# Tuning a minibinder against a Bacillota SAICAR synthase

The target is phosphoribosylaminoimidazolesuccinocarboxamide (SAICAR) synthase from Bacillota.

Target sequence: MKLVFAGKSKVIHQNGDDYIMRFLDNVTAQGGNKTARVFGTGIVRAAISEKIFHVLEDNGIATHLISRVEPDAFKIHKLEMFKLEVIPRNYAAGSACIRFPFVRGQKFDPAVIKIDMKYGDDPMLNTDYMLALGLASKEEITEIYELAHRVNDVLKTFFEQKGLTLVDYKFEVGKKANDQIVIGDEISCDGMRVWDNLSNKSLDKDVFRYDWGNLLDSYIELCNRLLAPVELKKEDLINVKHD

Starting binder: MMTEEEENRKFIKKIFREIYKALGEEYSEEEIEAMIKALMEGKLSEEVQEQFEEMVVIVNSGDYTEKGREFLRRFLKNFRKEVEEVKKEEEKKR

Structure prediction before any mutation:
């Protein structure tokens, strides 16, 4: 197999015509200043991302997922990735409350679509900077913003049906050979903020950022809420990798 | 502006430099380039490819135990051996 990509939380190999994306057990926060290895998080992220991609595709939104070929690995379409992170925000949290005078938990209606550049410390972009940097064409930028609102409408509803508030999340986009813009990378617990509607308990990477508890337990709880009635157990994580 | 491939190579180079730093070993940029080439051409054994994935996890964690350092030493030894074999095969084709 040929190495295609290695990053902080995933690797991609090519085997013939097939592209295999593996989810690593690495967790990072604070711009890479807080790191850990948390066994089992790769499998949980794969399970969540598979479910989310299926929900998106069931609603007419294309993704790079072909199939989940291992508990922690996807077979994917090869994309030419935009150097962008697309971040829909339904409620104010994180950097929104640090950099702007929003109050944590303030609802955004319509949602705020934040776009960051995948460069350096992920600086925030506006349309003029995206054009000046050659990151996307004007038509592609329009498509990406429209896609972000469609993705958000679908996922916001899906999470609400599970008794969860999807606060904010990151997704990435790329182009297939035919120039179709599709969802790539992952949409998972590592890239989202999710609150339980009744308790307001955080079920996301903020647990790691602020040391509020066991990250793997929070990720498993989120996974089980989203995938119900299918249930993932800790022993399933350990035995799959070490059998 | 750097291409996706150039940025990925930069990340992988950083991973290898962190290994050398963690082990207190010296390196050359030529050696790192040969390692990346062997990875991207798929000329390494399945065992070394699996060891590379574990190495990425260890380096990304930023927290090296003594057992982790011993794994990195063994990985680097095995990797160097296979890269040298790849170089010998390429020289025979000339």
């Amino acid at each position: 197999m040929k190495l295609v990509f290695a990053g902080k939380s995933k690797v991609i190999h090519q085997n013939g015509d097939d592209y295999i994306m593996r989810f690593l057990d690495n967790v990072t926060a604070q711009g890479g200043n807080k790191t850990a290895r948390v066994f089992g998080t790769g499998i949980v992220r794969a399970a969540i991302s598979e479910k989310i991609f299926h929900v998106l595709e069931d609603n007419g939104i294309a993704t790079h997922l072909i199939s989940r070929v291992e508990p922690d690995a996807f077979k994917i379409h090869k994309l030419e990735m935009f150097k962008l992170e697309v971040i829909p925000r339904n409620y104010a949290a994180g950097s929104a409350c640090i950099r702007f005078p929003f109050v944590r938990g303030q609802k955004f209606d319509p949602a705020v679509i934040k776009i960051d550049m995948k460069y350096g410390d992920d600086p925030m972009l506006n349309t003029d900077y995206m054009l000046a940097l050659g990151l996307a064409s004007k038509e592609e930028i329009t498509e990406i913003y429209e896609l972000a609102h469609r993705v958000n409408d679908v996922l916001k509803t899906f999470f609400e049906q599970k008794g969860l508030t999807l606060v904010d999340y990151k997704f990435e986009v790329g182009k297939k050979a035919n120039d179709q813009i599709v969802i790539g990378d992952e949409i998972s617990c590592d890239g989202m903020r999710v609150w339980d509607n009744l308790s307001n308990k955080s079920l996301d990477k903020d647990v790691f950022r602020y040391d509020w508890g066991n990250l793997l337990d929070s990720y498993i709880e989120l996974c089980n809420r989203l995938l119900a009635p299918v249930e993932l157990k800790k022993e399933d994580l350990i035995n799959v990798k070490h059998d | 502006m750097m291409t996706e491939e150039e940025e990925n190579r930069k990340f992988i180079k950083k991973i290898f430099r962190e290994i050398y730093k963690a082990l207190g070993e010296e390196y050359s940029e030529e050696e790192i380039e040969a390692m990346i080439k062997a990875l991207m051409e798929g000329k390494l054994s399945e065992e070394v490819q699996e060891q590379f994935e574990e190495m990425v996890v260890i380096v990304n964690s930023g927290d090296y135990t003594e057992k982790g350092r011993e794994f990195l030493r063994r990985f680097l030894k095995n990797f160097r051996k296979e890269v040298e074999e790849v170089k010998k095969e390429e020289e025979k084709k000339r």

All structures and outcomes here are computational predictions, and none comes from an assay.

## Around the target's N-terminal strand

The first variant pairs binder mutations F11L and N60R, and ranks far worse than the starting design, our baseline. F11 lies across target A6, G7 and K8, whereas the smaller leucine only grazes A6. R60 keeps asparagine's hydrogen bond to the backbone of target G7 but loses the one to K8. Either change could be responsible.

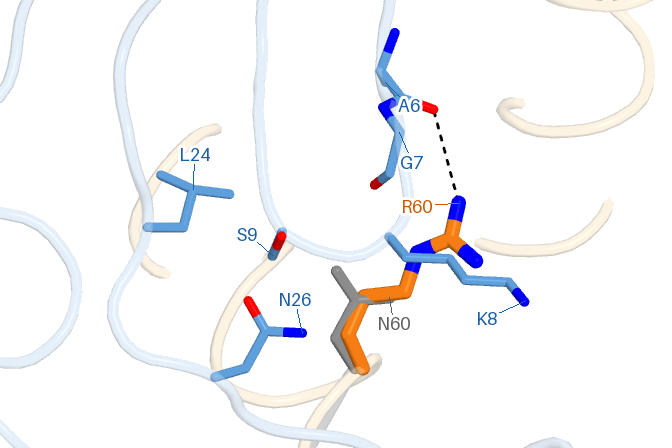
N60R beside target G7, K8 and N26, with the old side chain gray, the new one orange and target residues blue. Throughout, dashed lines are the polar contacts of just the one model drawn; the description keeps to bonds found in a majority of the models.

With G42Q and G62T, the modelled interface deteriorates sharply. Both loop positions gain hydrogen bonds, Q42 to the backbone of target M1 and T62 to target T35. However, binder L39 loses its backbone pairing with target L3, and binder Q49 lets go of target M1. The new bonds may be a poor trade for the old.

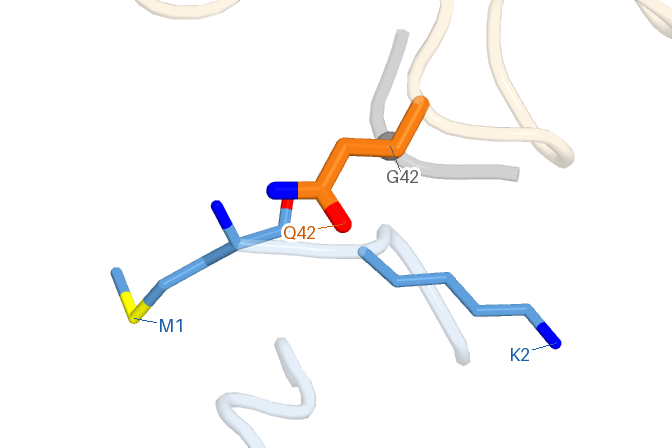
G42Q with target M1 and K2.

M40N ranks about the same as the baseline. Both side chains merely brush target K2 and L3 from helix 2, so the methionine probably has little to lose.

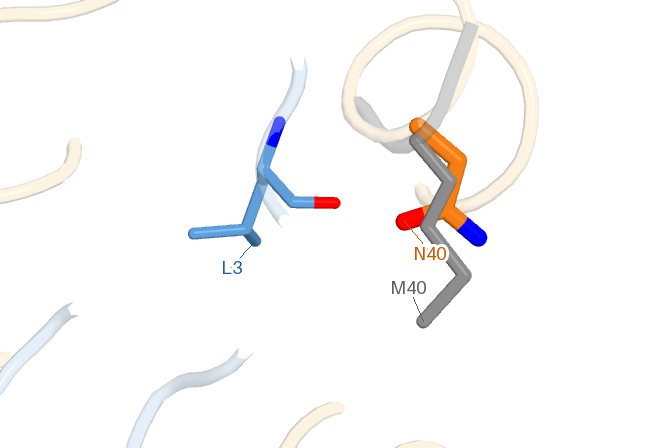
M40N near target L3.

N8R is far inferior by the score. In helix 1, N8 hydrogen-bonds to the backbone of target V4 and A6 and rests against F5. The variant cannot be placed reliably on the target, perhaps because a long, charged arginine cannot reproduce a short amide's fit against a strand edge.

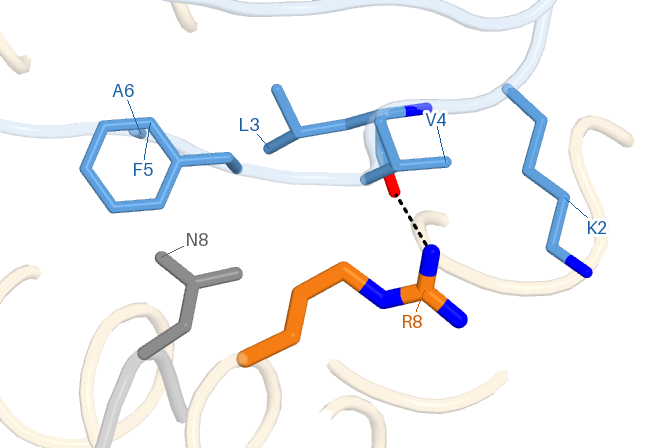
N8R alongside target V4, F5 and A6.

Combining M2D with G42S also ranks far worse. D2 lacks the backbone hydrogen bond that binder M2 makes to target K83. S42 bonds to the backbone of target M1, and again binder L39 loses its backbone pairing and Q49 its hold. This recurrence suggests that glycine suits the loop, though neither G42 mutation is tested alone.

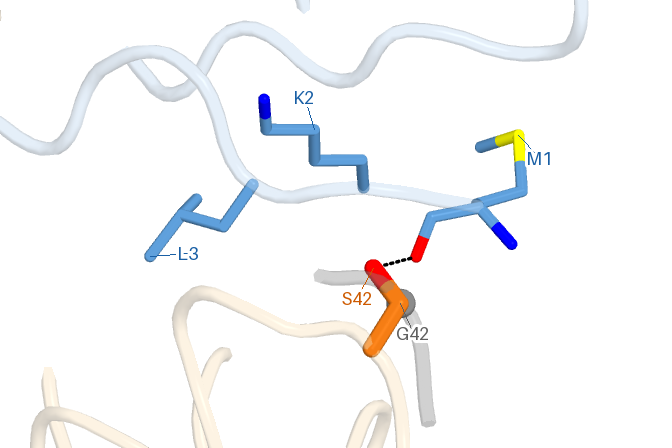
G42S with target M1, K2 and L3.

The modelled interface deteriorates badly with L39W and N60R, leaving no trustworthy pose. In the baseline, L39 packs against target L3 while their backbones pair, and tryptophan may be too bulky there. N60R also appeared in an earlier poor variant, so the blame cannot be assigned.

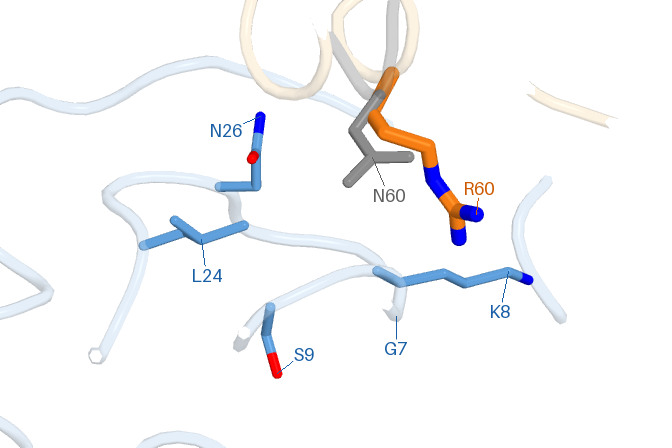
N60R near target G7, K8 and N26, with the variant laid onto the baseline's pose.

M1L with F52L ranks worse. At the binder's tip, packing against target K83 and L135 fades to glancing contact. In helix 3, F52 spans target L3 and A6, but leucine reaches only L3, and binder L39 loses its backbone pairing too. Both replacements stay hydrophobic, so shape is the likelier issue.

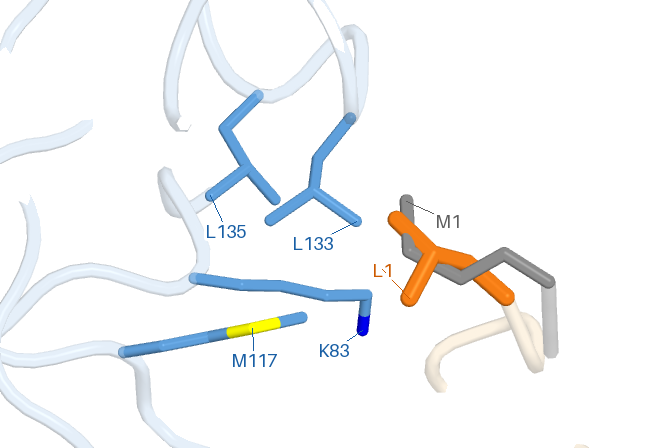
M1L among target K83, M117, L133 and L135.

## Where helices 2 and 3 meet the target

The M40Q and V57Y variant is far inferior by the score, and its placement is uncertain. In the baseline, V57 in helix 3 sits against target L24 and R37. A rigid tyrosine ring might crowd that spot, but its effect cannot be separated from that of Q40.

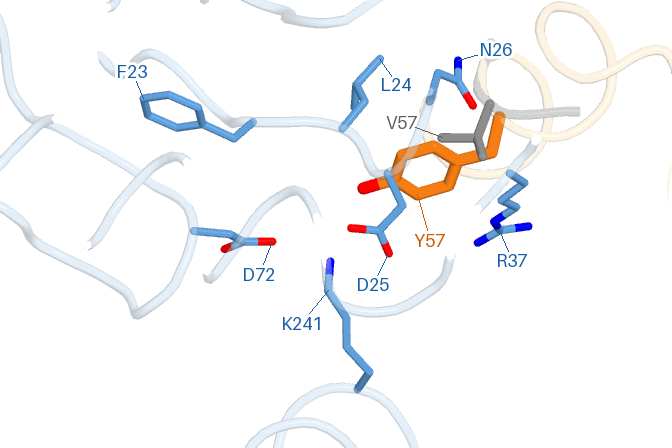
V57Y near target L24, D25, N26 and R37.

M40F with V57Q ranks better and becomes the new baseline. F40 packs against target L3 and V4, where methionine had little purchase. Q57 retains valine's contacts, adds packing on target N26, and hydrogen-bonds to R37 and the backbone of D25. A flexible amide plausibly suits this polar patch, and the pair comes out ahead even though binder N8 loses its bond to target V4.

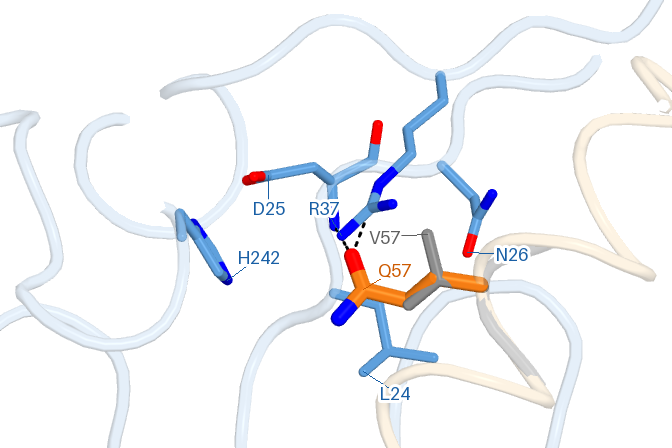
V57Q with target L24, D25, N26 and R37.

On this new baseline, F40L ranks worse. Leucine holds target L3 but no longer packs on V4, and the return of binder N8's bond to V4 does not make up the difference. Because Q57 is unchanged, this shows that F40 matters in its own right, probably through the ring's wider coverage.

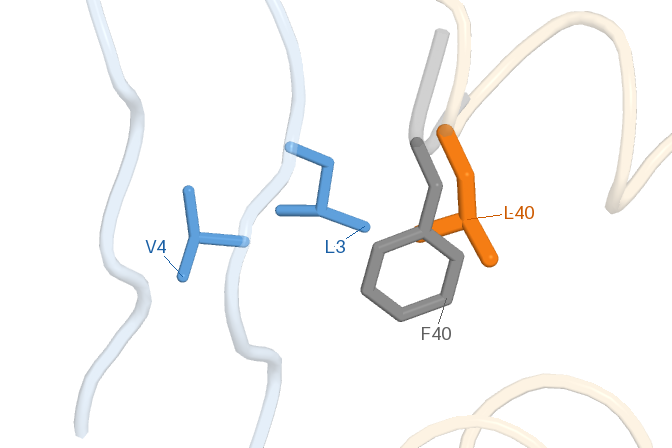
F40L against target L3 and V4.

The modelled interface improves with Q49F, which is carried forward. Glutamine's hydrogen bond to the backbone of target M1 gives way to a ring nestled against target M1, L3 and H13. Binder E46 also gains contact with target M1, while binder E53 loses H13. Covering this largely nonpolar patch seems worth more than the lost hydrogen bonds.

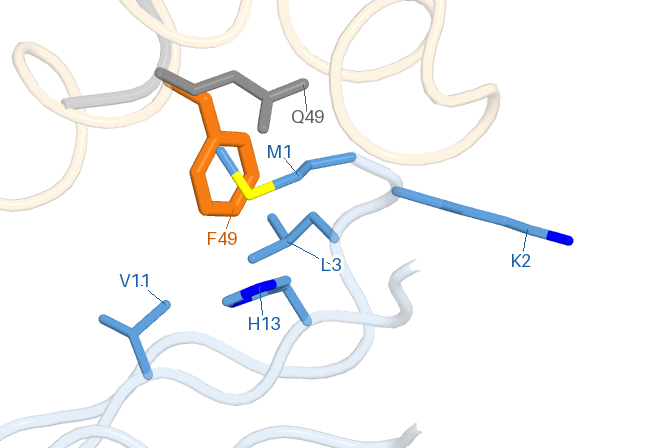
Q49F among target M1, L3 and H13.

F40P together with E54W ranks far worse. Proline gives up the packing on target L3 and V4 and may strain helix 2. W54 reaches target F39, H242 and D243, but sacrifices glutamate's salt bridge to target R37, and binder Q57 stops packing on R37 as well. Each mutation removes an established contact, so both may contribute.

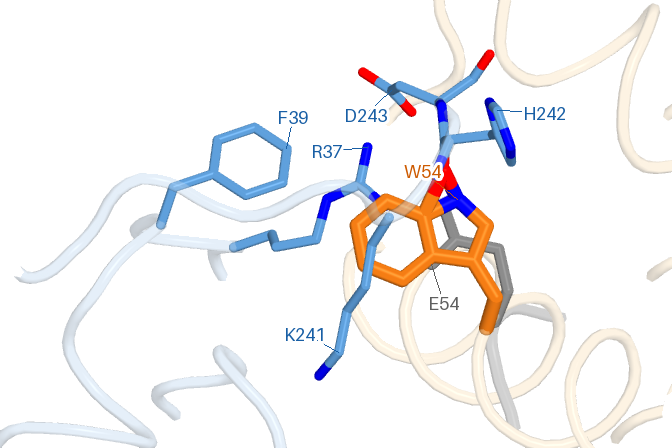
E54W with target R37, F39, H242 and D243.

## Along helix 3 and its neighbours

By the score, E4Q plus S61L is far inferior. Binder position 4 only skims target M81 and K83 with either residue. At the end of helix 3, L61 packs on target A36 but loses serine's backbone hydrogen bond to T35 and its contact with R37. Leucine's bulk may be displacing the backbone, though the lost charge at position 4 could also count.

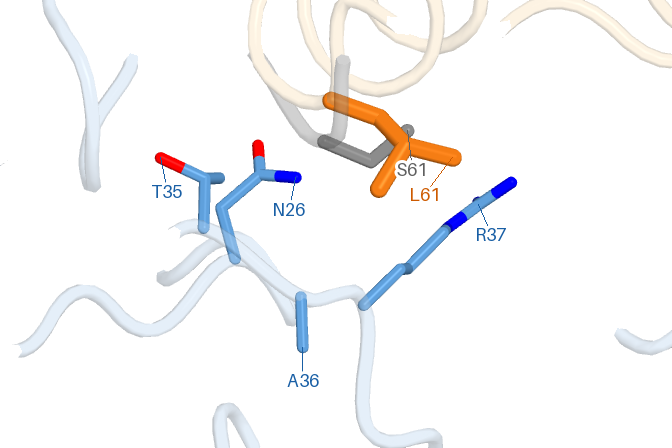
S61L beside target T35, A36 and R37.

E53M leaves the ranking essentially level, and the baseline stays. Methionine keeps the contact with target V11 and packs along R22 instead of forming a salt bridge with it. Meanwhile, binder E50 picks up a salt bridge to target K241. These gains and losses appear to cancel.

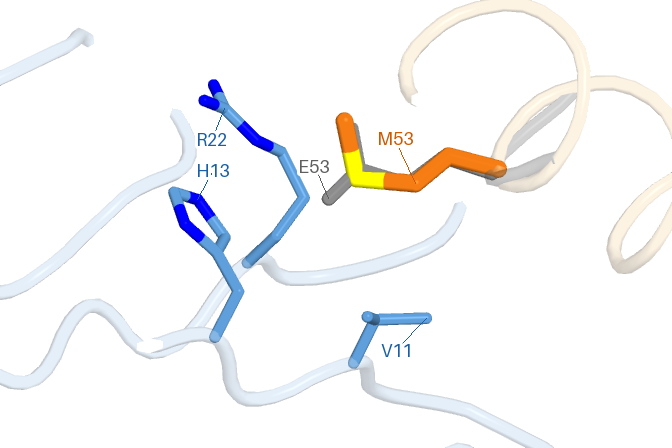
E53M near target V11, H13 and R22.

S61A likewise ranks about the same and is not kept. Alanine preserves the backbone hydrogen bond to target T35 and touches A36 and R37. Serine's hydroxyl therefore looks dispensable, and small size may be what matters.

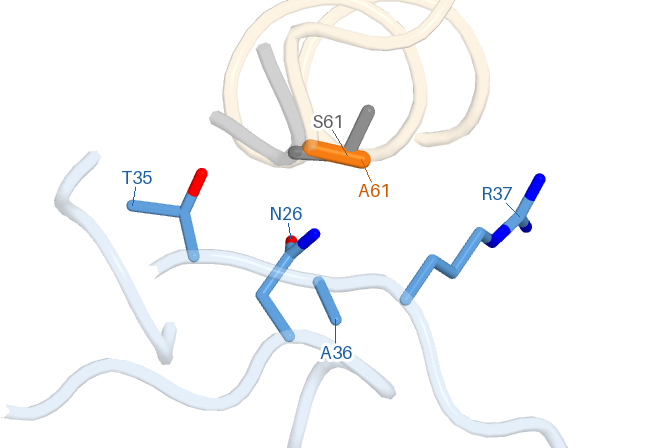
S61A beside target T35, A36 and R37.

With L44F and F52Y, the modelled interface deteriorates. Loop residue F44 gains a backbone hydrogen bond with target M1, but Y52 loses the contact with target A6, as leucine did. Binder E46 also ends up close to the like-charged target E70. Repulsion or a hydroxyl in a nonpolar spot could explain the drop.

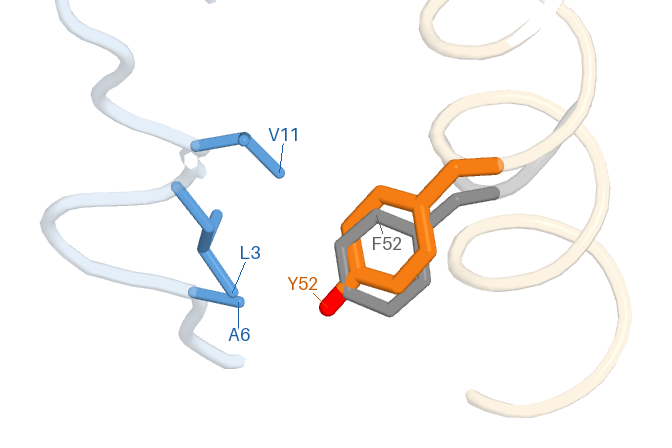
F52Y with target L3, A6 and V11.

E50Y combined with F79I is superior by the score and becomes the baseline. E50 has no consistent target contact, whereas tyrosine packs on target M1, plausibly extending the cover provided by binder F49. Position 79, in helix 4, makes no lasting contact with the target before or after. Any effect from it is presumably indirect, and neither mutation can be credited alone.

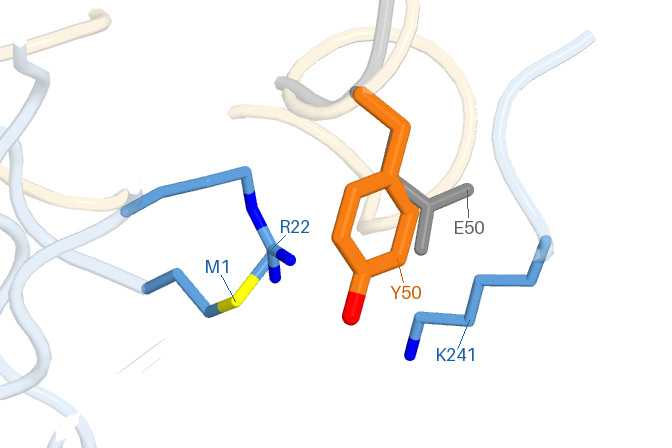
E50Y near target M1, R22 and K241.

## The whole interface

The best design carries M40F, Q49F, E50Y, V57Q and F79I. It ranks far better than the start, and its interface is predicted with confidence.

Final binder: MMTEEEENRKFIKKIFREIYKALGEEYSEEEIEAMIKALFEGKLSEEVFYQFEEMVQIVNSGDYTEKGREFLRRFLKNIRKEVEEVKKEEEKKR

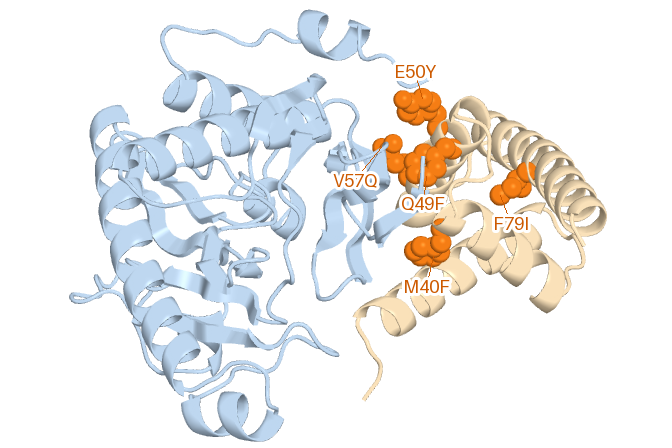
The final complex, with the target pale blue, the binder pale orange and side chains that differ from the start as orange spheres.

The predictions favor broad hydrophobic cover over the target's N-terminal stretch, from M1 to K8. Binder F40 and F49 have the most direct support, with F11, Y50 and F52 completing the aromatic surface. Beside them, binder L39 pairs with the backbone of target L3, and the short amides N8 and N60 bond to the backbone at target A6 through K8.

Around target D25, N26 and R37, the predictions favor polar partners, namely glutamine at binder position 57 and glutamate at 54. Binder position 61 accepts a small serine or alanine, and position 53 either glutamate or methionine.

They argue against arginine at binder position 8 and leucine in place of F40. Less certainly, since these mutations come in pairs, they discourage replacing G42, F11 or F52, putting proline at 40, or adding large side chains at 39, 54, 60 and 61, or tyrosine at 57. In these models, a new contact is seldom worth disturbing the existing backbone hydrogen bonds unless it brings substantial packing or bonding of its own.